Reshaping a nanobody against a YlxR family protein

The surface that this nanobody covers on its target, a YlxR family protein from the Terrabacteria group, is made of a helix rich in acidic side chains, neighbouring strands, and the loops that adjoin them. Every structure and every verdict on binding here is computed, not measured.

The target sequence is: MTRKKHKPQRTCIVCRETQDKRALIRVVRTPEGRIIIDPTGKANGRGAYLCHQQSCWQKGLQKKLLANALKITPSAEDVVALQEYLDTKLAEV

The starting nanobody is: EVQLLESGGGLVQAGDSLRLSCAASGRTSSINLMGWFRQAPGKEREFVAAIRLSDGGTYYADSVKGRFTISRDNAKNTVYLQMNSLKPEDTAIYYCAAIFYEYDEQQNGYAPLIYWGQGTQVTVSS

Modelled complex:
């Protein structure tokens, strides 16, 4: 009997597609209430996952899905900073 | 450290135009985004417009789209906000902001670091 490999999977909060968690962007609300990008998976706190697609970031931030997933209302400056970071780092070709 | 110097605010009538400037000095080569936020009395600070310094990509709040234009003078590390068709609801203190992204080893993630100017008053009378 061959055991299947377990691959941790997560669901994008915007498009609801499930993928290997390493194929998704983790955004974290730290215990101190900061919202950060966690590329290593090591950050402590409540996490939400997004696809590497600009439409997912834009919808999430505009519809406040990310804020609802993290249980915090981010400041206007945090939203703009997060939007720009994701557009810059993840929209590169 | 970054210092931001705003200028260009004032008192104008509805329908007028005004141009704000923000000059950055200090460690400016690391700035990812520069832009403008505003705060009216008794309200939370809100986003107005921003420009990405690497490629000139722009972001606008829906309330100002089509009326305001953000631009950059690359040689002077200065951004401008051209405000046309001003309305009384545009009355606020306008703050310049410079945004960096640095890895925060204590948080194990990328956190924004934001520097603020002192603000410049824009008053639009009806």
């Amino acid at each position: 009997m061959t055991r299947k490999k377990h691959k941790p999977q997560r669901t994008c909060i915007v498009c609801r597609e499930t993928q290997d968690k390493r194929a998704l962007i983790r955004v974290v609300r730290t215990p101190e209430g900061r919202i950060i990008i966690d590329p290593t998976g090591k950050a402590n706190g409540r996490g939400a996952y997004l696809c590497h697609q600009q439409s997912c970031w834009q919808k999430g931030l505009q519809k406040k899905l990310l804020a609802n997933a993290l249980k915090i209302t981010p400041s206007a400056e945090d939203v703009v900073a997060l939007q720009e970071y994701l557009d810059t780092k993840l929209a590169e070709v | 450290e970054v210092q931001l110097l705003e200028s260009g605010g004032g008192l104008v009538q509805a329908g007028d135009s005004l141009r704000l400037s923000c000059a950055a000095s200090g460690r400016t080569s690391s700035i990812n985004l520069m832009g403008w936020f505003r705060q009216a009395p008794g309200k939370e600070r809100e986003f107005v417009a921003a420009i990405r310094l690497s490629d000139g990509g722009t972001y606008y709040a829906d309330s100002v789209k089509g009326r305001f234009t953000i631009s950059r003078d690359n040689a002077k590390n200065t951004v401008y906000l051209q405000m046309n068709s001003l309305k009384p609801e545009d009355t606020a203190i306008y703050y310049c902001a410079a945004i960096f992204y640095e890895y925060d080893e204590q948080q194990n993630g990328y956190a924004p670091l934001i520097y603020w100017g002192q603000g410049t008053q824009v008053t639009v009378s009806s």

Residues are numbered sequentially along each chain, without an antibody numbering scheme. The binder's framework and its first two recognition loops, CDR1 and CDR2, meet the target helix between Ala76 and Asp87. The long CDR3 touches that helix and also reaches the strands and loops from Thr30 to Ala43. Each round makes replacements in the working design, the best binder so far, and the residues named as their contacts belong to the target.

The first round changes tyrosine 101 to isoleucine and tyrosine 110 to phenylalanine, both in CDR3. Tyr101 rests on the target's Ala81, Glu84 and Tyr85, with hydrogen bonds to Glu84 and the Ala81 backbone. Tyr110 lies against Pro39 and Tyr85 and pairs backbone to backbone with Ile37. The predicted effect on binding is positive, and this variant becomes the working design. Ile101 keeps the packing without the hydrogen bonds, Phe110 keeps its predecessor's contacts, and binder Tyr59 gains a hydrogen bond to Glu84. The largely nonpolar patch around Tyr85 may suit side chains without hydroxyls, though neither replacement can be credited alone.

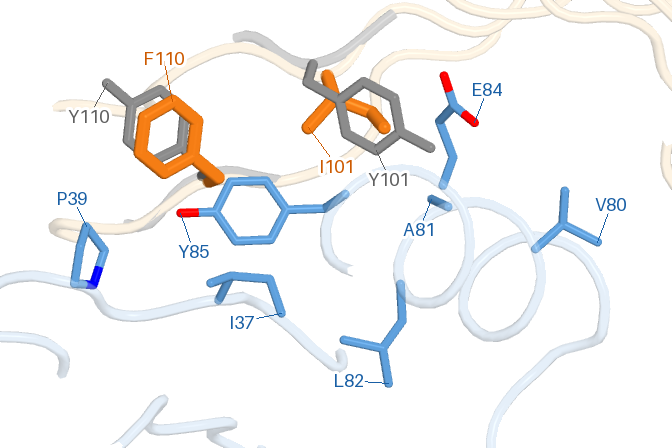
Tyrosine 101 to isoleucine and tyrosine 110 to phenylalanine, with old side chains gray, new ones orange, and target residues including Ile37, Pro39, Ala81, Glu84 and Tyr85 blue. Each close-up shows one of several predicted models, with close polar atoms joined by dashes; a bond that most other predictions lack is treated as absent in the text.

The second round changes tyrosine 59 to tryptophan in CDR2, with glycine 109 to valine and phenylalanine 110 to leucine in CDR3. Tyr59 lies on the target's Gln83 and hydrogen-bonds to Glu84 and Asp87, Gly109 grazes Ile36 through Pro39, and Phe110 covers Pro39 and Tyr85. This variant is expected to bind far less avidly than the working design. No reliable complex emerges, so there are no new contacts to inspect. Valine may restrict a backbone that glycine leaves free, but any of the three could be responsible.

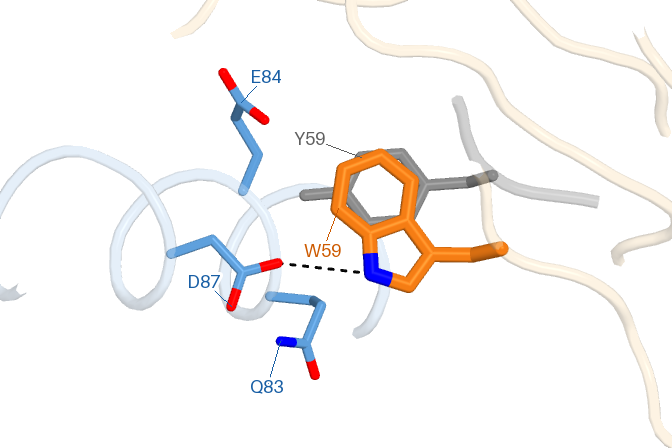
Tyrosine 59 to tryptophan, beside target Gln83, Glu84 and Asp87.

Next comes tyrosine 59 to phenylalanine alone, removing the hydroxyl from the ring that meets the target's Gln83, Glu84 and Asp87. This is predicted to leave binding about as it is, and Tyr59 stays. Phe59 only brushes the acidic residues, while binder Ile99 settles against Ala81. The hydrogen bonds of Tyr59 seem dispensable, perhaps because exposed carboxylates are served equally well by water.

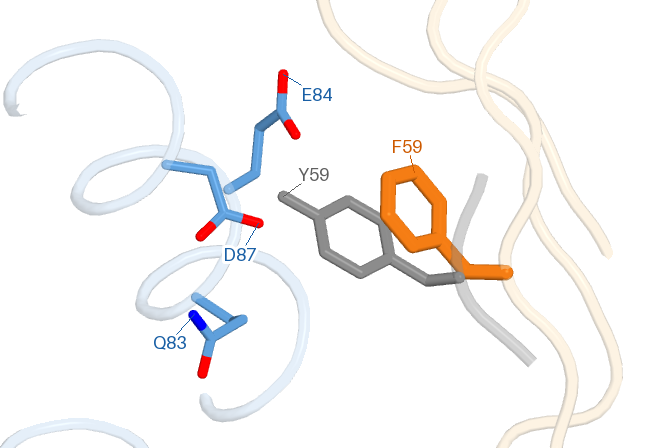
Tyrosine 59 to phenylalanine, beside target Gln83, Glu84 and Asp87.

The fourth round combines tyrosine 59 to phenylalanine with phenylalanine 110 to leucine and proline 112 to leucine. Tyr59 and Phe110 sit as before, while Pro112 in CDR3 rests on the target's Ala81 and hydrogen-bonds through its backbone to Arg34. If these replacements are made, binding is expected to be much poorer. The variant cannot be placed on the target with confidence. Since Phe59 alone is tolerated, suspicion falls on the leucines.

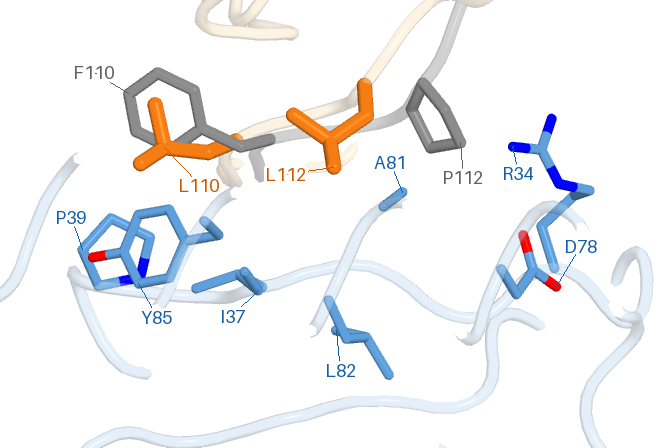
Phenylalanine 110 to leucine and proline 112 to leucine, near target Arg34, Pro39, Ala81 and Tyr85.

The fifth round changes asparagine 108 to valine, at a CDR3 position that leans on the target's loop residues Lys42 and Ala43. The variant is predicted to bind about as tightly as the working design, which keeps Asn108. Val108 leaves those partners and barely reaches Thr40, suggesting that this loop contact contributes little.

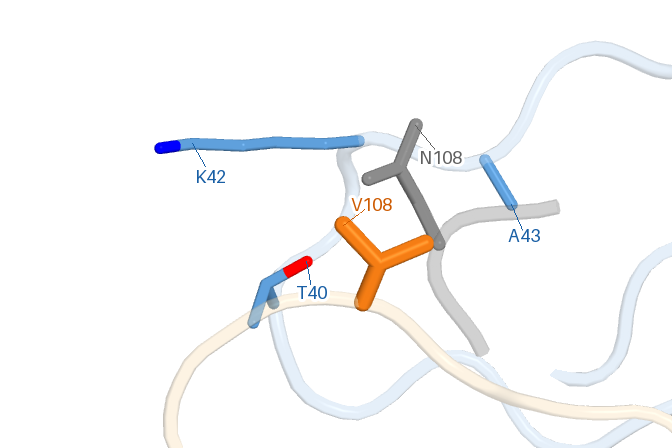
Asparagine 108 to valine, near target Thr40, Lys42 and Ala43.

The sixth round changes proline 112 to serine, where the proline ring rests on the target's Ala81 and the backbone bonds to Arg34. The computed effect on binding is positive, and Ser112 is carried forward. Serine gives up the Ala81 packing but keeps the backbone bond and adds hydrogen bonds to Arg34 and Asp78. A small hydroxyl can both donate and accept, which probably suits a site between a basic and an acidic residue.

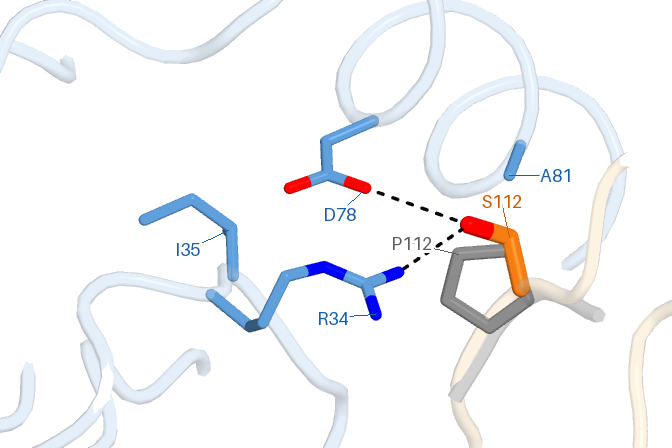
Proline 112 to serine, among target Arg34, Asp78 and Ala81.

The seventh round changes alanine 111 to tyrosine, serine 112 to tryptophan and isoleucine 114 to lysine, all in CDR3. Ala111 skims the target's Ile36, Ser112 bonds to Arg34 and Asp78, and Ile114 lies on Glu77. This variant is predicted to bind less avidly than the working design. Tyr111 still only skims Ile36, and Lys114 touches Glu77 without forming a salt bridge. Trp112 spreads over Ile35, Ile36, Ala81 and Leu82 and bonds to Asp78, but loses Arg34. The added packing may not repay that loss, though the other replacements could also contribute.

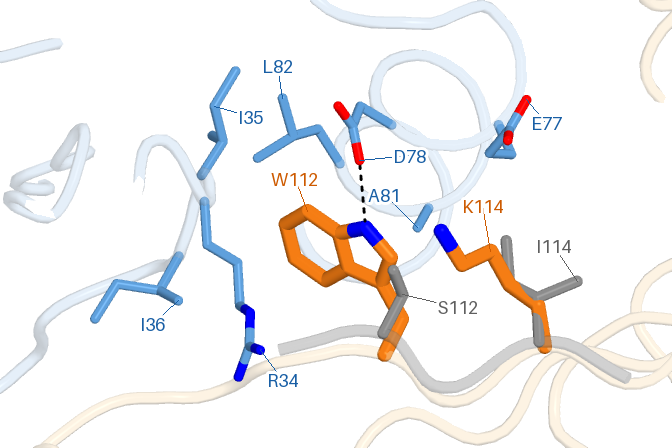
Serine 112 to tryptophan and isoleucine 114 to lysine, near target Arg34, Ile36, Glu77, Asp78 and Leu82.

The eighth round changes tyrosine 103 to arginine and phenylalanine 110 to leucine. Both CDR3 rings lie against the target's Pro39, and Phe110 also meets Tyr85. The pair is predicted to weaken binding greatly, and no dependable binding pose is found. Aromatic faces pack well against proline, so removing both may leave Pro39 poorly covered.

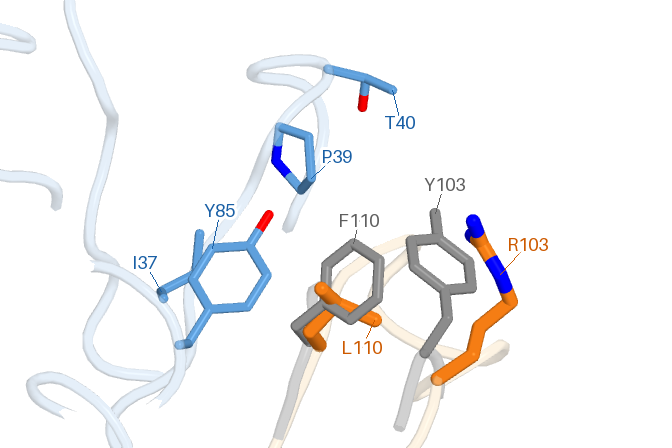
Tyrosine 103 to arginine and phenylalanine 110 to leucine, near target Ile37, Pro39 and Tyr85.

The ninth round changes leucine 33 to arginine in CDR1, isoleucine 101 to leucine and asparagine 108 to tyrosine. Leu33 touches the target's Glu84, Ile101 covers Ala81, Glu84 and Tyr85, and Asn108 meets Lys42 and Ala43. With these replacements, binding is expected to be far poorer. Arginine might in principle pair with Glu84, but the complex is too uncertain to show this or to explain the loss.

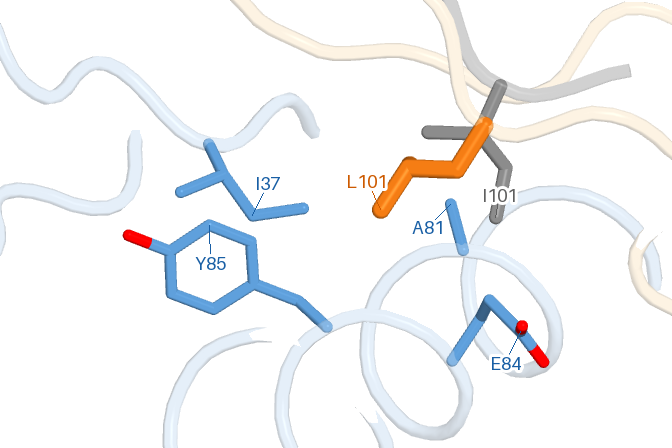
Isoleucine 101 to leucine, near target Ala81, Glu84 and Tyr85.

The tenth round changes isoleucine 99 to arginine and serine 112 to glycine. Ile99 in CDR3 lightly touches the target's Val80 and Ala81, and Ser112 links Arg34 and Asp78. The variant is predicted to bind much less tightly than the working design and has no convincing pose. A long charged side chain facing a nonpolar spot could be costly, as could losing the serine hydroxyl.

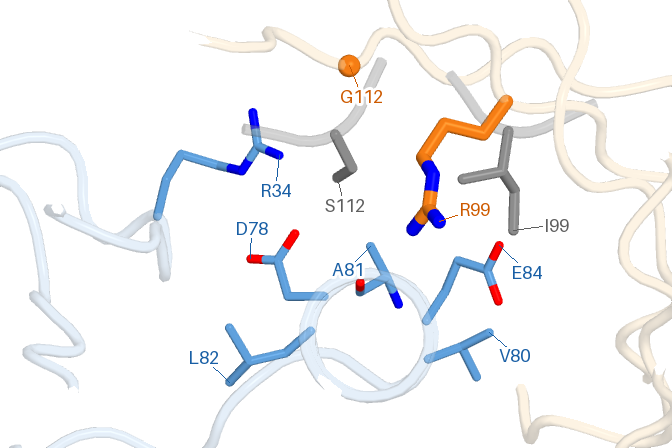
Isoleucine 99 to arginine and serine 112 to glycine, laid onto the earlier design's pose near target Arg34, Asp78, Val80 and Ala81.

The eleventh round changes tyrosine 103 to methionine, asparagine 108 to lysine and alanine 111 to phenylalanine. The old residues meet, respectively, the target's Pro39, the Lys42 and Ala43 loop, and the edge of Ile36. The predicted effect on binding is strongly negative, with no trustworthy complex to examine. Possible causes include the loss of a ring on Pro39 and repulsion between the new lysine and target Lys42.

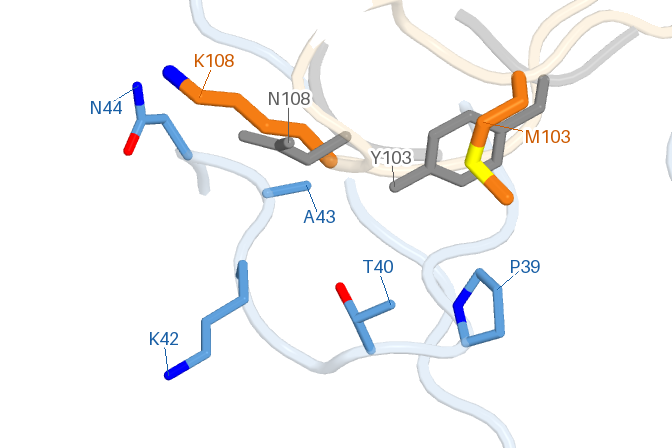
Tyrosine 103 to methionine and asparagine 108 to lysine, near target Pro39, Lys42 and Ala43.

The twelfth round changes arginine 52 to asparagine and serine 112 to alanine. Arg52 in CDR2 forms a salt bridge with the target's Glu84 and touches Thr88, while Ser112 bonds to Arg34 and Asp78. This variant is expected to bind far less avidly than the working design. Its placement is unresolved, but asparagine cannot supply the charge and alanine has no hydroxyl, so either loss may matter.

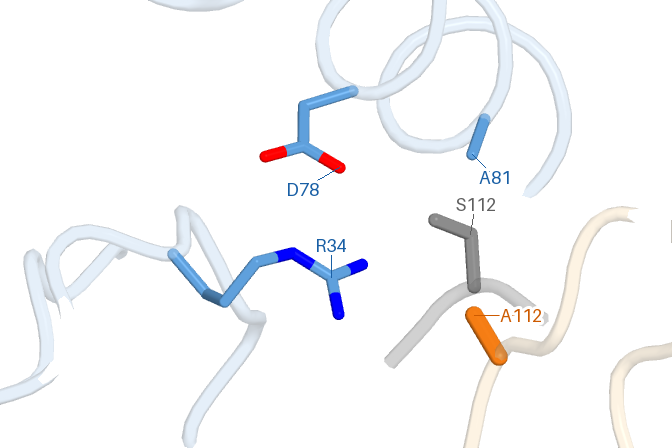
Serine 112 to alanine, laid onto the earlier design's pose near target Arg34, Asp78 and Ala81.

The thirteenth round changes isoleucine 101 to leucine, phenylalanine 110 to leucine and serine 112 to alanine. Ile101 lies on the target's Ala81, Glu84 and Tyr85, Phe110 on Pro39 and Tyr85, and Ser112 between Arg34 and Asp78. Together the replacements are predicted to weaken binding sharply. Leu101 keeps only Tyr85, Leu110 packs on Ile37 and Tyr85 but leaves Pro39, and Ala112 retains only its backbone bond to Arg34. The backbone hydrogen bonds survive, so the loss probably reflects side-chain fit, which even conservative replacements can erode.

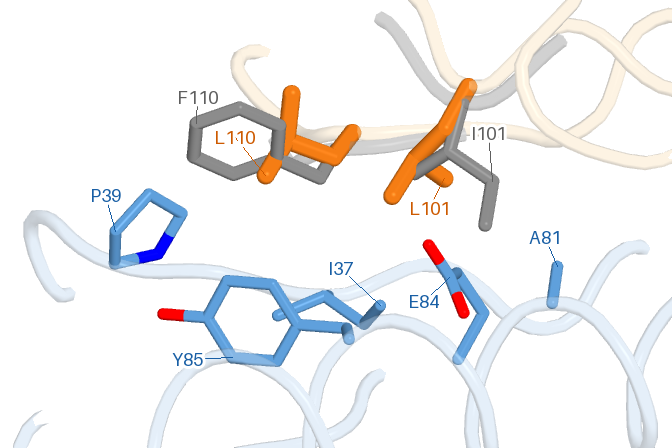
Isoleucine 101 to leucine and phenylalanine 110 to leucine, near target Ile37, Pro39, Ala81, Glu84 and Tyr85.

The fourteenth round changes tyrosine 59 to arginine, asparagine 108 to serine and serine 112 to lysine. Tyr59 bonds to the target's Glu84 and Asp87, Asn108 meets Lys42 and Ala43, and Ser112 bonds to Arg34 and Asp78. If these changes are made, binding is expected to be much poorer. Arg59 forms salt bridges with Glu84 and Asp87, and Lys112 forms one with Asp78. However, Lys112 loses Arg34, Ser108 only grazes Asp38 and Thr40, and binder Phe110 slips off Pro39. The new charge pairs apparently cannot compensate for a disturbed CDR3.

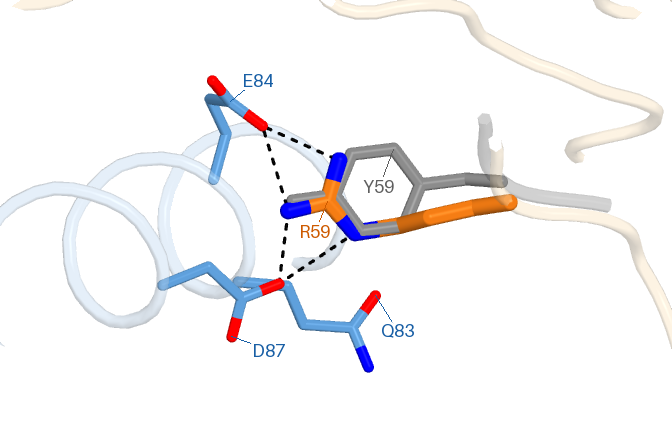
Tyrosine 59 to arginine, beside target Gln83, Glu84 and Asp87.

The fifteenth round changes aspartate 55 to asparagine, alanine 111 to glycine and isoleucine 114 to threonine. Asp55 in CDR2 has no lasting contact, Ala111 skims the target's Ile36, and Ile114 lies on Glu77. The variant is predicted to bind more tightly and becomes the working design, with all three replacements. The new residues keep the old pattern of contacts. Elsewhere, binder Gln107 packs on Thr30 and gains a hydrogen bond to Glu32, while Tyr59 loses its packing on Asp87. Glycine may let CDR3 settle differently, and removing a negative charge may help near an acidic helix, but the contacts single out no cause.

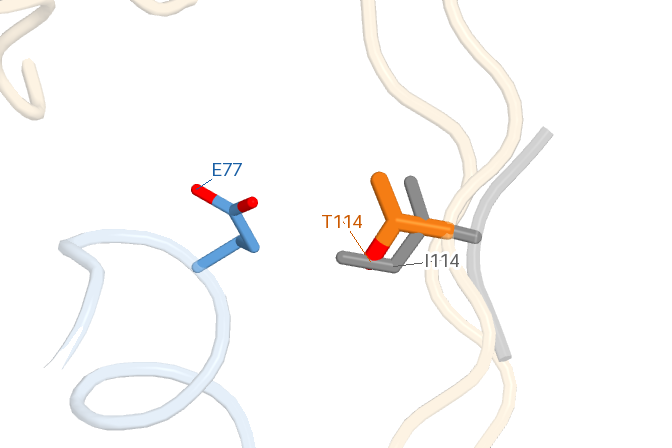
Isoleucine 114 to threonine, beside target Glu77.

The sixteenth round changes phenylalanine 110 to tyrosine and serine 112 to proline, restoring the starting residues. Phe110 covers the target's Pro39 and Tyr85, and Ser112 bonds to Arg34 and Asp78. The predicted effect on binding is negative. Tyr110 makes the same contacts, whereas Pro112 keeps the backbone bond but trades side-chain hydrogen bonds for packing on Asp78 and Ala81. Binder Gln107 also loses its bond to Glu32, and Thr114 leaves Glu77. The sixth round suggests that losing serine explains at least part of the decline.

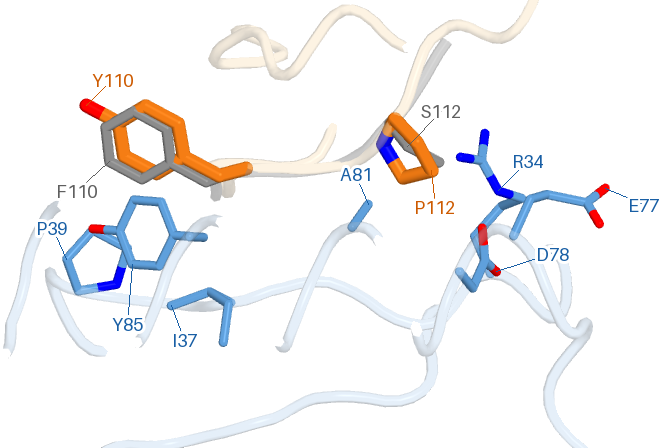
Phenylalanine 110 to tyrosine and serine 112 to proline, near target Arg34, Pro39, Asp78, Ala81 and Tyr85.

The seventeenth round changes arginine 52 to asparagine and glycine 111 to tryptophan. Arg52 pairs with the target's Glu84 and touches Thr88, while Gly111 barely meets Ile36. This variant is expected to bind far less avidly than the working design, and no credible complex is obtained. The missing salt bridge is a suspect, as in the twelfth round, but tryptophan could also crowd the target strand.

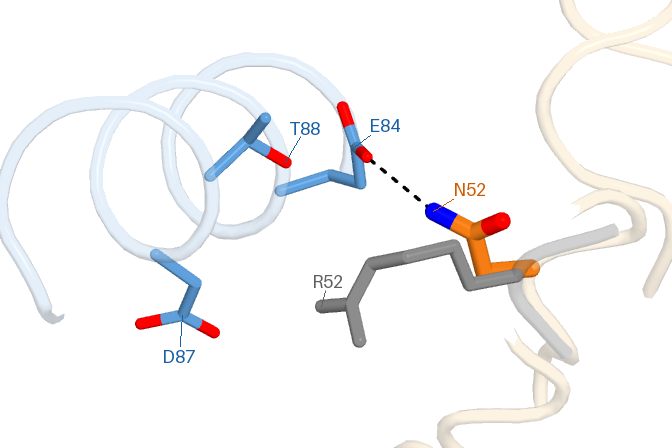
Arginine 52 to asparagine, near target Glu84, Asp87 and Thr88.

The eighteenth round changes isoleucine 101 to lysine and tyrosine 103 to phenylalanine. Ile101 covers the target's Ala81, Glu84 and Tyr85, and Tyr103 rests on Pro39. The pair is predicted to weaken binding greatly, leaving the pose undetermined. A charge on the largely nonpolar patch seems the likelier cause, although the loss of the Tyr103 hydroxyl is not tested separately.

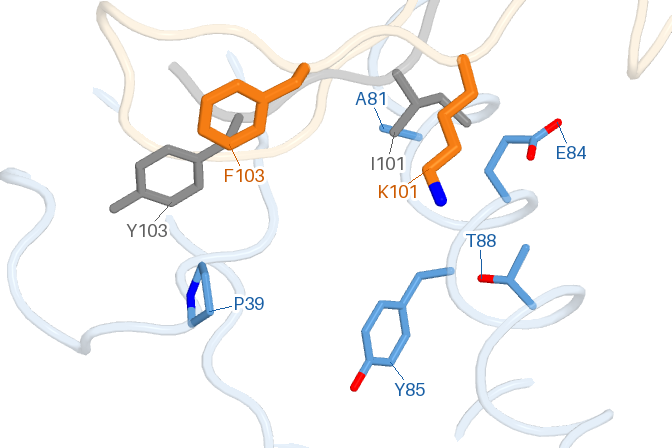
Isoleucine 101 to lysine and tyrosine 103 to phenylalanine, near target Pro39, Ala81, Glu84 and Tyr85.

The best design overall is the one from the fifteenth round, carrying Asn55, Ile101, Phe110, Gly111, Ser112 and Thr114. It is predicted to bind far better than the starting nanobody, and its modelled interface is moderately confident.

Its sequence is: EVQLLESGGGLVQAGDSLRLSCAASGRTSSINLMGWFRQAPGKEREFVAAIRLSNGGTYYADSVKGRFTISRDNAKNTVYLQMNSLKPEDTAIYYCAAIFIEYDEQQNGFGSLTYWGQGTQVTVSS

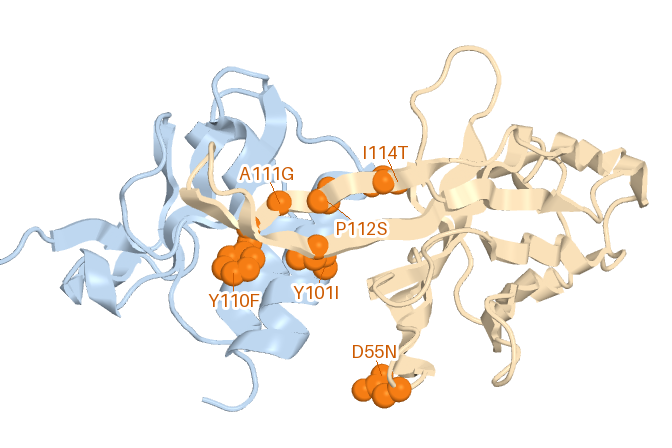
The whole final complex, with the target pale blue, the binder pale orange, and side chains that differ from the start as orange spheres.

The predictions favor a binder that covers the target's Ala81, Tyr85 and Pro39 with well-fitted, largely nonpolar side chains: isoleucine at binder position 101 and aromatic rings at 103 and 110, with the backbone of 110 paired to target Ile37. The clearest single preference is serine at 112, bridging target Arg34 and Asp78. Along the helix, the favored design keeps binder Arg52 paired with Glu84, and framework Phe37, Phe47 and Trp116 over the target's Ala76, Glu77 and Val80. It has glycine at 111 and threonine at 114, while phenylalanine at 59 and valine at 108 are each tolerated.

The predictions disfavor variants with leucine at binder positions 101 or 110, bulky residues at 111 or 112, or asparagine at 52, and those adding positive charges at the interface despite the acidic helix. These warnings all come from combined replacements, so they are less certain for any one position than the preference for Ser112.